Mutating a minibinder against ZapA

A phenylalanine in a loop marked one end of the binding site on ZapA, a bacterial cell division protein. From there the site ran along a helix bearing acidic side chains and glycines, which a 93-residue minibinder covered with its second and third helices.

Target sequence: MEIRYSNTETRMYYHKVVGKVFKILPISEDFPETVNHYIYDLIGELHGSLGMLSKKSDKVCLMSVINYLNHLIETDCSAGDLKSTVFECIRLVKILAGEDT

Starting binder: MEEELLQVLEDWKEAFAQILENAREMAKQGKSPYEIKKYVLYELYKVNGELFHAAAPKLETEEEHPFFIKVATAVDEIQEEQLEKELEKILSQ

Computed backbone of the complex, before any changes:
Amino acid sequence: MEIRYSNTETRMYYHKVVGKVFKILPISEDFPETVNHYIYDLIGELHGSLGMLSKKSDKVCLMSVINYLNHLIETDCSAGDLKSTVFECIRLVKILAGEDT
Amino acid sequence: MEEELLQVLEDWKEAFAQILENAREMAKQGKSPYEIKKYVLYELYKVNGELFHAAAPKLETEEEHPFFIKVATAVDEIQEEQLEKELEKILSQ
Repeated sequence: MEIRYSNTETRMYYHKVVGKVFKILPISEDFPETVNHYIYDLIGELHGSLGMLSKKSDKVCLMSVINYLNHLIETDCSAGDLKSTVFECIRLVKILAGEDT
Repeated sequence: MEEELLQVLEDWKEAFAQILENAREMAKQGKSPYEIKKYVLYELYKVNGELFHAAAPKLETEEEHPFFIKVATAVDEIQEEQLEKELEKILSQ
């Protein structure tokens, strides 16, 4: 039998991803030397999740999150820019989780 | 690809166990709780990133993507259940 994630399972997964994206903030404050590795970890996981999305608009949404996260690693962002970028990523992932219309 | 992804999970479990063993040794050496937590988180995130970035580009079929996410979820669940508890044991010697 072929195993596929349902729409419900996909939404549950991205709900967990919201929490992971949020954790960038306390990690950056408490263990700043580790935060880029944490983000790199998350980027790799999200790339692997891309094939779970069937709609092009959802794939574009996830690609936008990945691009924001790559920017955080590639640029020494201020604390303010980090925070605003993380909350924008959270907003986008919530769309994938089905939390907003 | 399923066998390769299961091997990724097994490799991760071995690395996690080794990281915790190194943390126990740091505690015996008198390293601070912050240094030990920083070491564990740094090495854990690094290992996770290396494994996922190596595996994700090799996913070719629709069946492989859900299985990859199940492996990543298993990693998360073990970390959520065990990391703080094991660190508390290490730091409370």

All structures and effects were computed, not measured, with each effect reflecting how a model rated the predicted interface. Each design was made from, and compared with, the best binder so far, called the template. Mutations always refer to the binder.

L41→F in helix 2 and F68→E in helix 3 were together predicted to be strongly deleterious. L41 had rested on the target's loop phenylalanine, F31, and F68 on target E45 and G48. The design could not be placed reliably. A glutamate facing E45 may have been repelled, but neither mutation was tested alone.

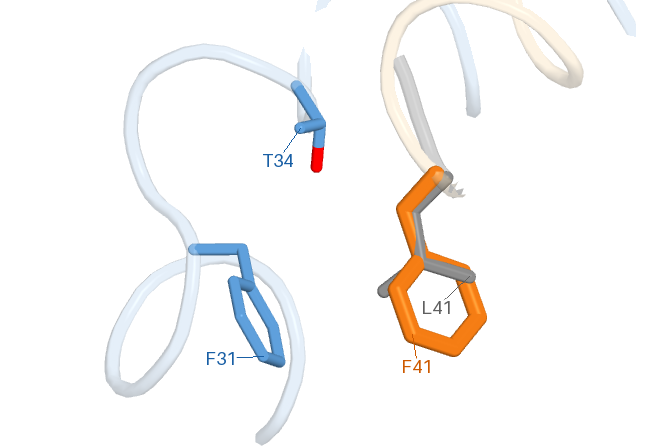
L41→F laid onto the template's pose, with the old side chain gray, the new one orange, and target F31 and T34 blue. These views use one predicted model apiece and draw its polar contacts as dashes; only those that persist from model to model count as bonds in the text.

Y45→F in helix 2 was predicted to be neutral and was not kept. The ring still lay against target T34, H37 and Y38 and also reached I27, while binder P66 gained contact with target R4. The hydroxyl therefore seemed dispensable.

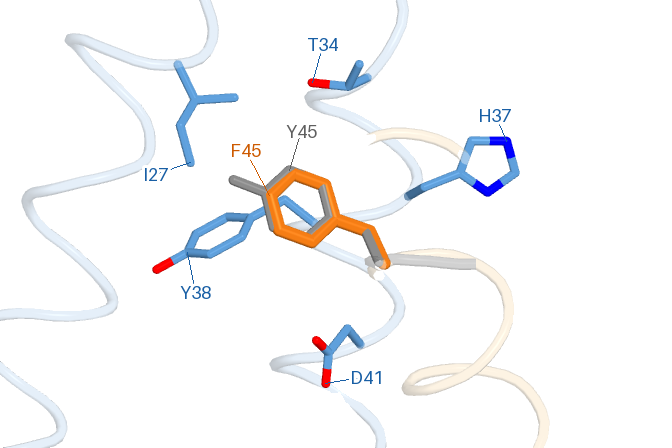
Y45→F among target I27, T34, H37, Y38 and D41.

K38→E in helix 2 was expected to reduce affinity. Both side chains touched target F31, but the lysine's salt bridge to target E33 gave way to neighboring negative charges. That reversal probably explained the loss, and the template stayed unchanged.

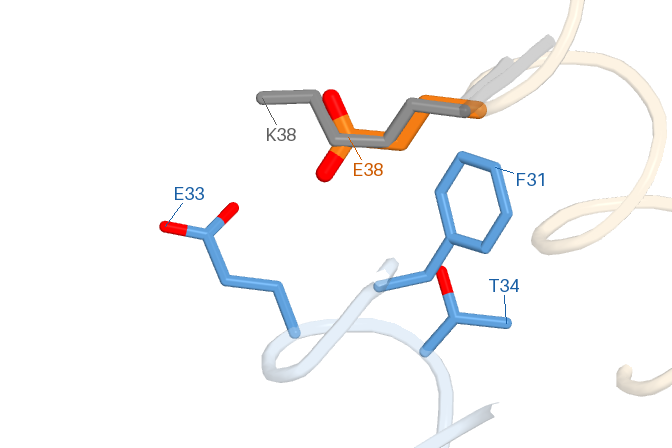
K38→E beside target F31, E33 and T34.

When K38→E was combined with Y42→T, one helical turn along, predicted affinity rose. Y42 had lain across target E33, T34 and H37, hydrogen bonding to H37. The smaller threonine bonded to T34 instead and still touched H37, while binder E38 stayed on target F31 but was no longer close to E33. Only Y42→T separated this design from the previous one, so it accounted for the recovery, perhaps by letting the helix settle differently. Both mutations entered the template.

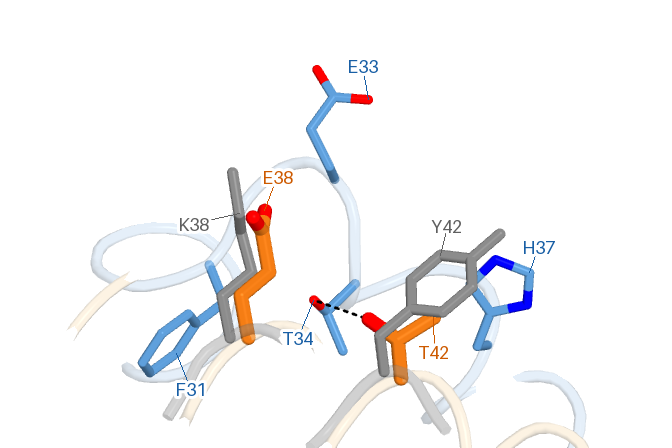
Y42→T and K38→E with target F31, E33, T34 and H37.

K37→R in helix 2 left predicted affinity about the same and was not adopted. Arginine, also long and positive, leaned on target F31 as lysine had. A new contact between binder E63 and target I3 brought no evident benefit.

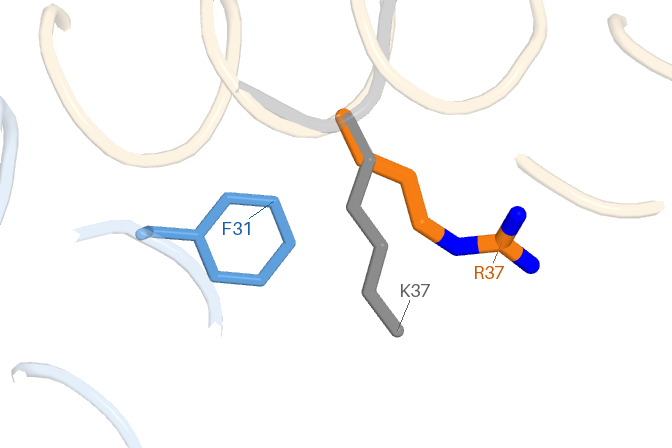
K37→R next to target F31.

L59→Q, in the loop between helices 2 and 3, was computed to be unfavorable. Glutamine still met target G48, but binder E62 lost the salt bridge it made to target R4 in the template. A polar amide may have covered the glycine surface less well than leucine, which was retained.

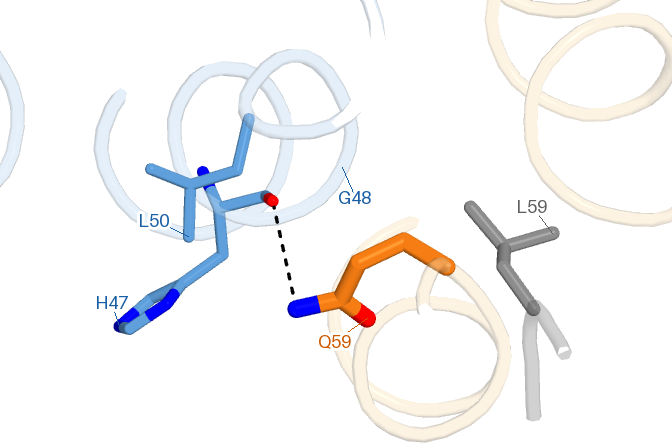
L59→Q near target H47, G48 and L50.

With F68→Y in helix 3, predicted affinity fell sharply. The added hydroxyl bonded to the backbone of target G44, and the ring stayed on G48 but left E45. Fitting a polar group against the target helix probably displaced the ring, at a cost the new hydrogen bond did not repay. F68 remained.

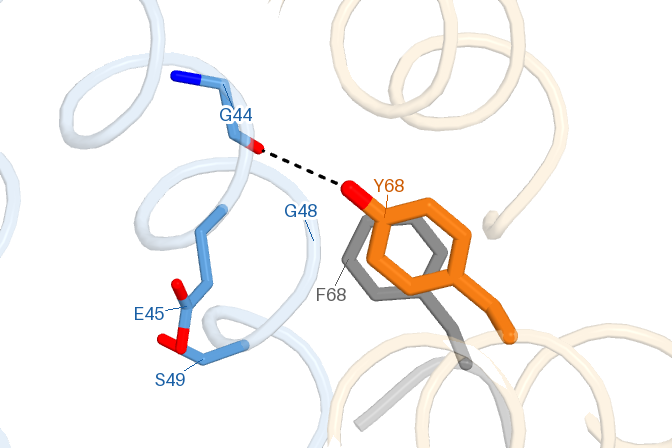
F68→Y against target G44, E45, G48 and S49.

N48→Y in helix 2 was predicted to be highly deleterious and was discarded. Asparagine had touched and hydrogen bonded to target D41. No dependable arrangement emerged with tyrosine, whose ring was plausibly too large for this close approach.

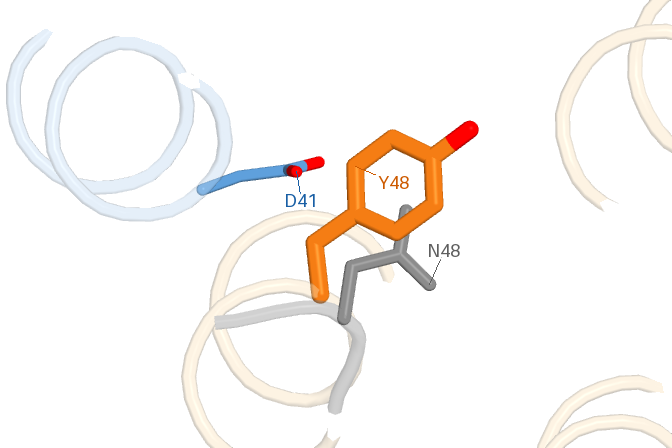
N48→Y laid onto the template's pose beside target D41.

The helix 3 pair I69→F and A72→L was expected to reduce affinity greatly. I69 had nestled among target Y5, Y13, S49 and M52, and phenylalanine lost Y13. Leucine kept alanine's contact with target E45 and reached Y13 itself, while binder E62 lost its bridge to target R4. The combined bulk may have crowded this patch, and neither mutation was kept.

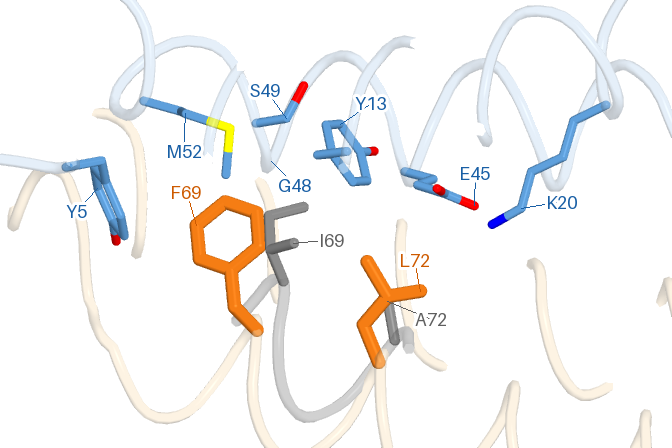
I69→F and A72→L with target Y5, Y13, E45, S49 and M52.

H53→Q in helix 2 with E62→D in helix 3 was computed to be very unfavorable and was dropped. Histidine had bonded to the backbone of target Y40 and G44 and touched I43. Glutamine still lay against Y40 and G44 but lost the G44 bond and the I43 contact. The shorter aspartate no longer held target R4. Either loss could have mattered.

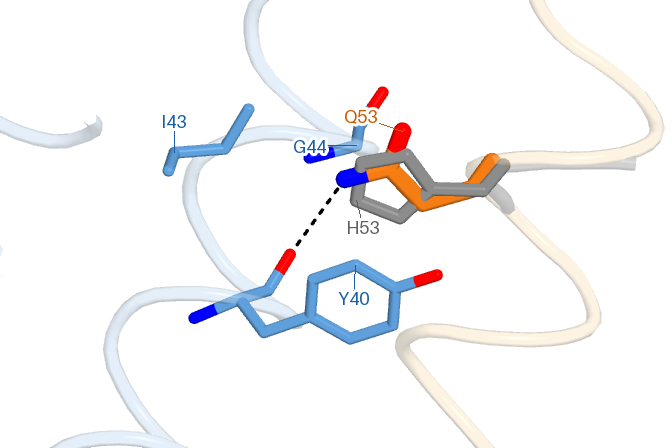
H53→Q facing target Y40, I43 and G44.

Predicted affinity fell steeply with E63→I in helix 3, so E63 stayed. The glutamate had sat against target E2, a like charge, which isoleucine only grazed. Removing that repulsion might have been expected to help, but neighboring binder E62 lost its bridge to target R4. The contacts did not fully explain so large a fall.

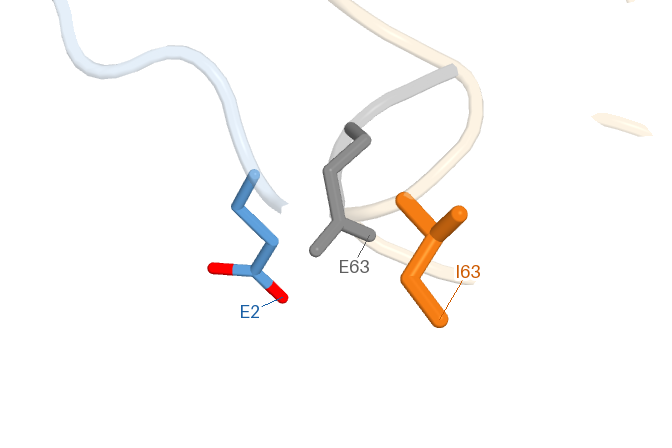
E63→I near target E2, with the template laid onto the new pose.

N48→S in helix 2 was predicted to be beneficial. Serine preserved the hydrogen bond to target D41, which now also bonded to the backbone of binder G49 and touched binder F52. Farther away, binder E63 met target I3. A shorter donor apparently let helix 2 draw closer to the aspartate, consistent with the poor result for tyrosine here. This design became the template.

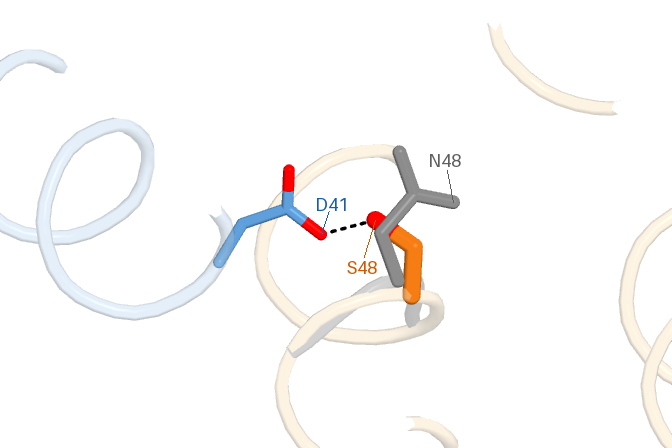
N48→S opposite target D41.

L59→Y in the loop and H65→N in helix 3 were jointly predicted to be neutral. H65 had bonded to the backbone of target G48 and rested on G51, whereas asparagine merely brushed G51 and M52. Binder residue 59 traded its contact with target G48 for a backbone-to-backbone bond with G51, and binder E60 engaged target H47 and L50. However, binder F52, E62 and E63 lost target D41, R4 and I3, respectively. Gains and losses seemed to cancel, and the template stood.

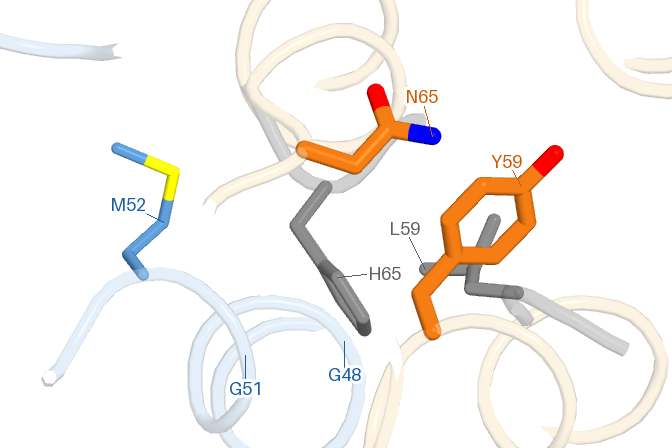
H65→N and L59→Y with target G48, G51 and M52.

P66→I in helix 3 was expected to enhance affinity and was carried forward. Isoleucine kept proline's contacts with target R4 and Y5 and extended to M52, while binder H65 gained a hydrogen bond to the backbone of target G51. Better hydrophobic packing probably helped, as may the removal of a proline, which lacks the backbone amide hydrogen that a regular helix uses.

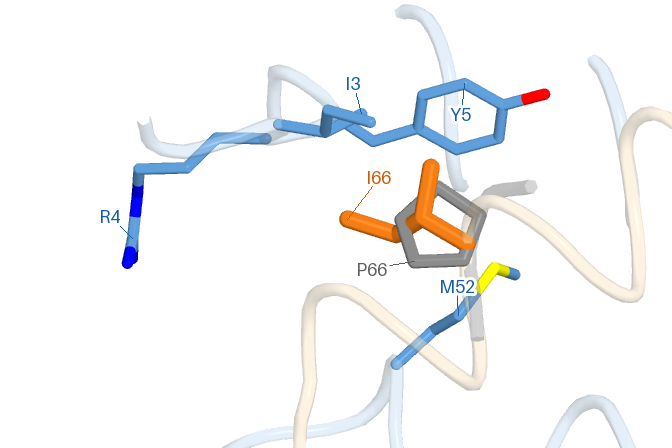
P66→I among target I3, R4, Y5 and M52.

A56→G in helix 2 made little difference to predicted affinity and was not retained. Alanine had touched target H47, while glycine found no lasting partner, suggesting that this contact contributed little.

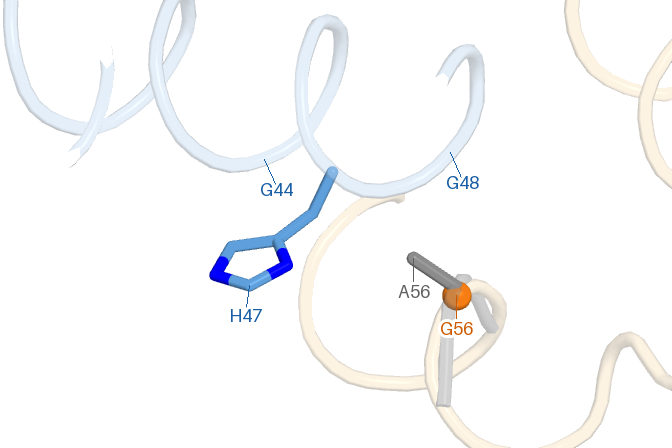
A56→G near target G44, H47 and G48.

D76→T in helix 3 was computed to be strongly unfavorable. Aspartate had formed a salt bridge with target K20, which uncharged threonine could not replace, and the design's position on the target became uncertain. The charge pair appeared to be an anchor, and D76 was kept.

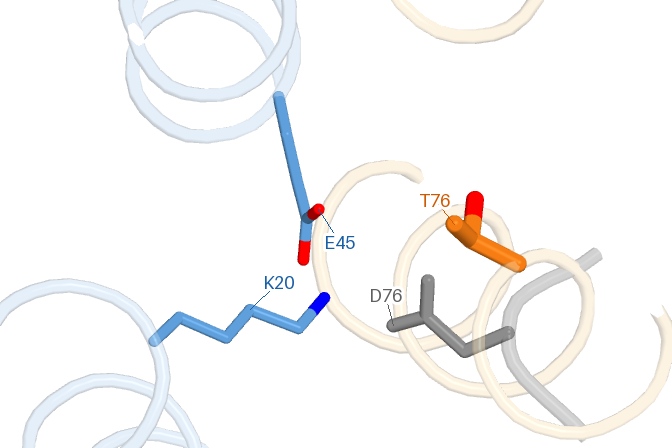
D76→T laid onto the template's pose by target K20 and E45.

K37→F in helix 2 with E62→Q in helix 3 was predicted to be severely deleterious and was set aside. Phenylalanine did not maintain lysine's contact with target F31, and glutamine lost the bridge to target R4, only skimming T34. The binder shifted, and its S48 and F52 parted from target D41. Neither mutation could be singled out as the cause.

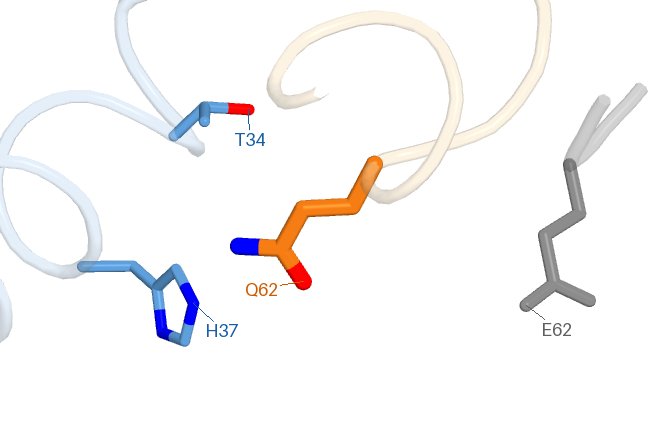
E62→Q near target T34 and H37, with the template laid onto the new pose.

Pairing G49→V in helix 2 with E62→Q was expected to reduce affinity substantially, and the template was unchanged. The G49 backbone had bonded to target D41, and E62 had paired with target R4. The modelled complex was too uncertain to show new contacts. Branched valine may have blocked the approach to D41, although the lost charge could also have been responsible.

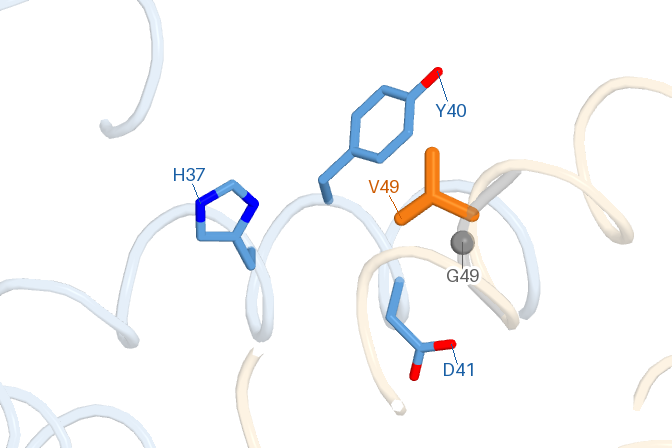
G49→V laid onto the template's pose near target H37, Y40 and D41.

The best design overall carried K38→E, Y42→T, N48→S and P66→I. It was computed to be far more favorable than the starting binder, and its interface was predicted with confidence.

Final binder: MEEELLQVLEDWKEAFAQILENAREMAKQGKSPYEIKEYVLTELYKVSGELFHAAAPKLETEEEHIFFIKVATAVDEIQEEQLEKELEKILSQ

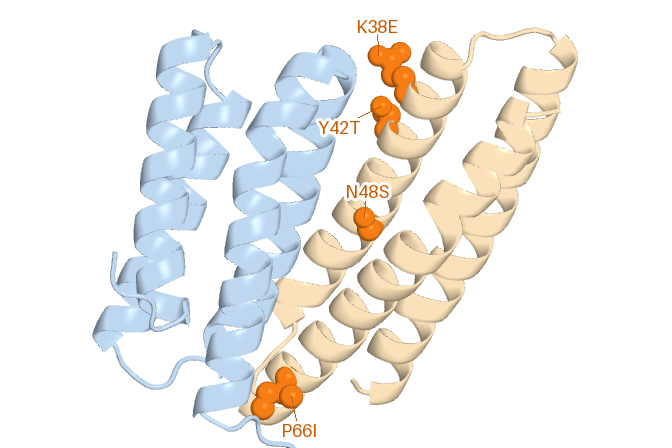
The final complex, with the target pale blue, the binder pale orange, and side chains that differ from the start as orange spheres.

Taken together, the predictions favored a binder that lay close against the target helix. Opposite target D41, that meant a small hydrogen bond donor at binder position 48 and probably glycine at 49. Binder F52, H53, L59 and F68 covered the stretch around target G44 and G48, with leucine preferred to glutamine at 59 and phenylalanine strongly preferred to tyrosine at 68. Toward target F31, binder Y34, K37 and L41 supplied packing, and glutamate at binder 38 was favored only alongside threonine at 42. At the other end, isoleucines at binder 66 and 69 suited the hydrophobic patch around target Y5 and M52.

The predictions also favored aspartate at binder 76 for target K20, glutamate over isoleucine at 63, and possibly glutamate at 62 for target R4, although that residue was never mutated alone and one neutral design lacked its bridge. Binder positions 37, 45 and 56 tolerated modest changes. The changes to avoid were bulk facing target D41, polar groups at binder 68, enlarging 69 and 72 together, and removing the charge at 76.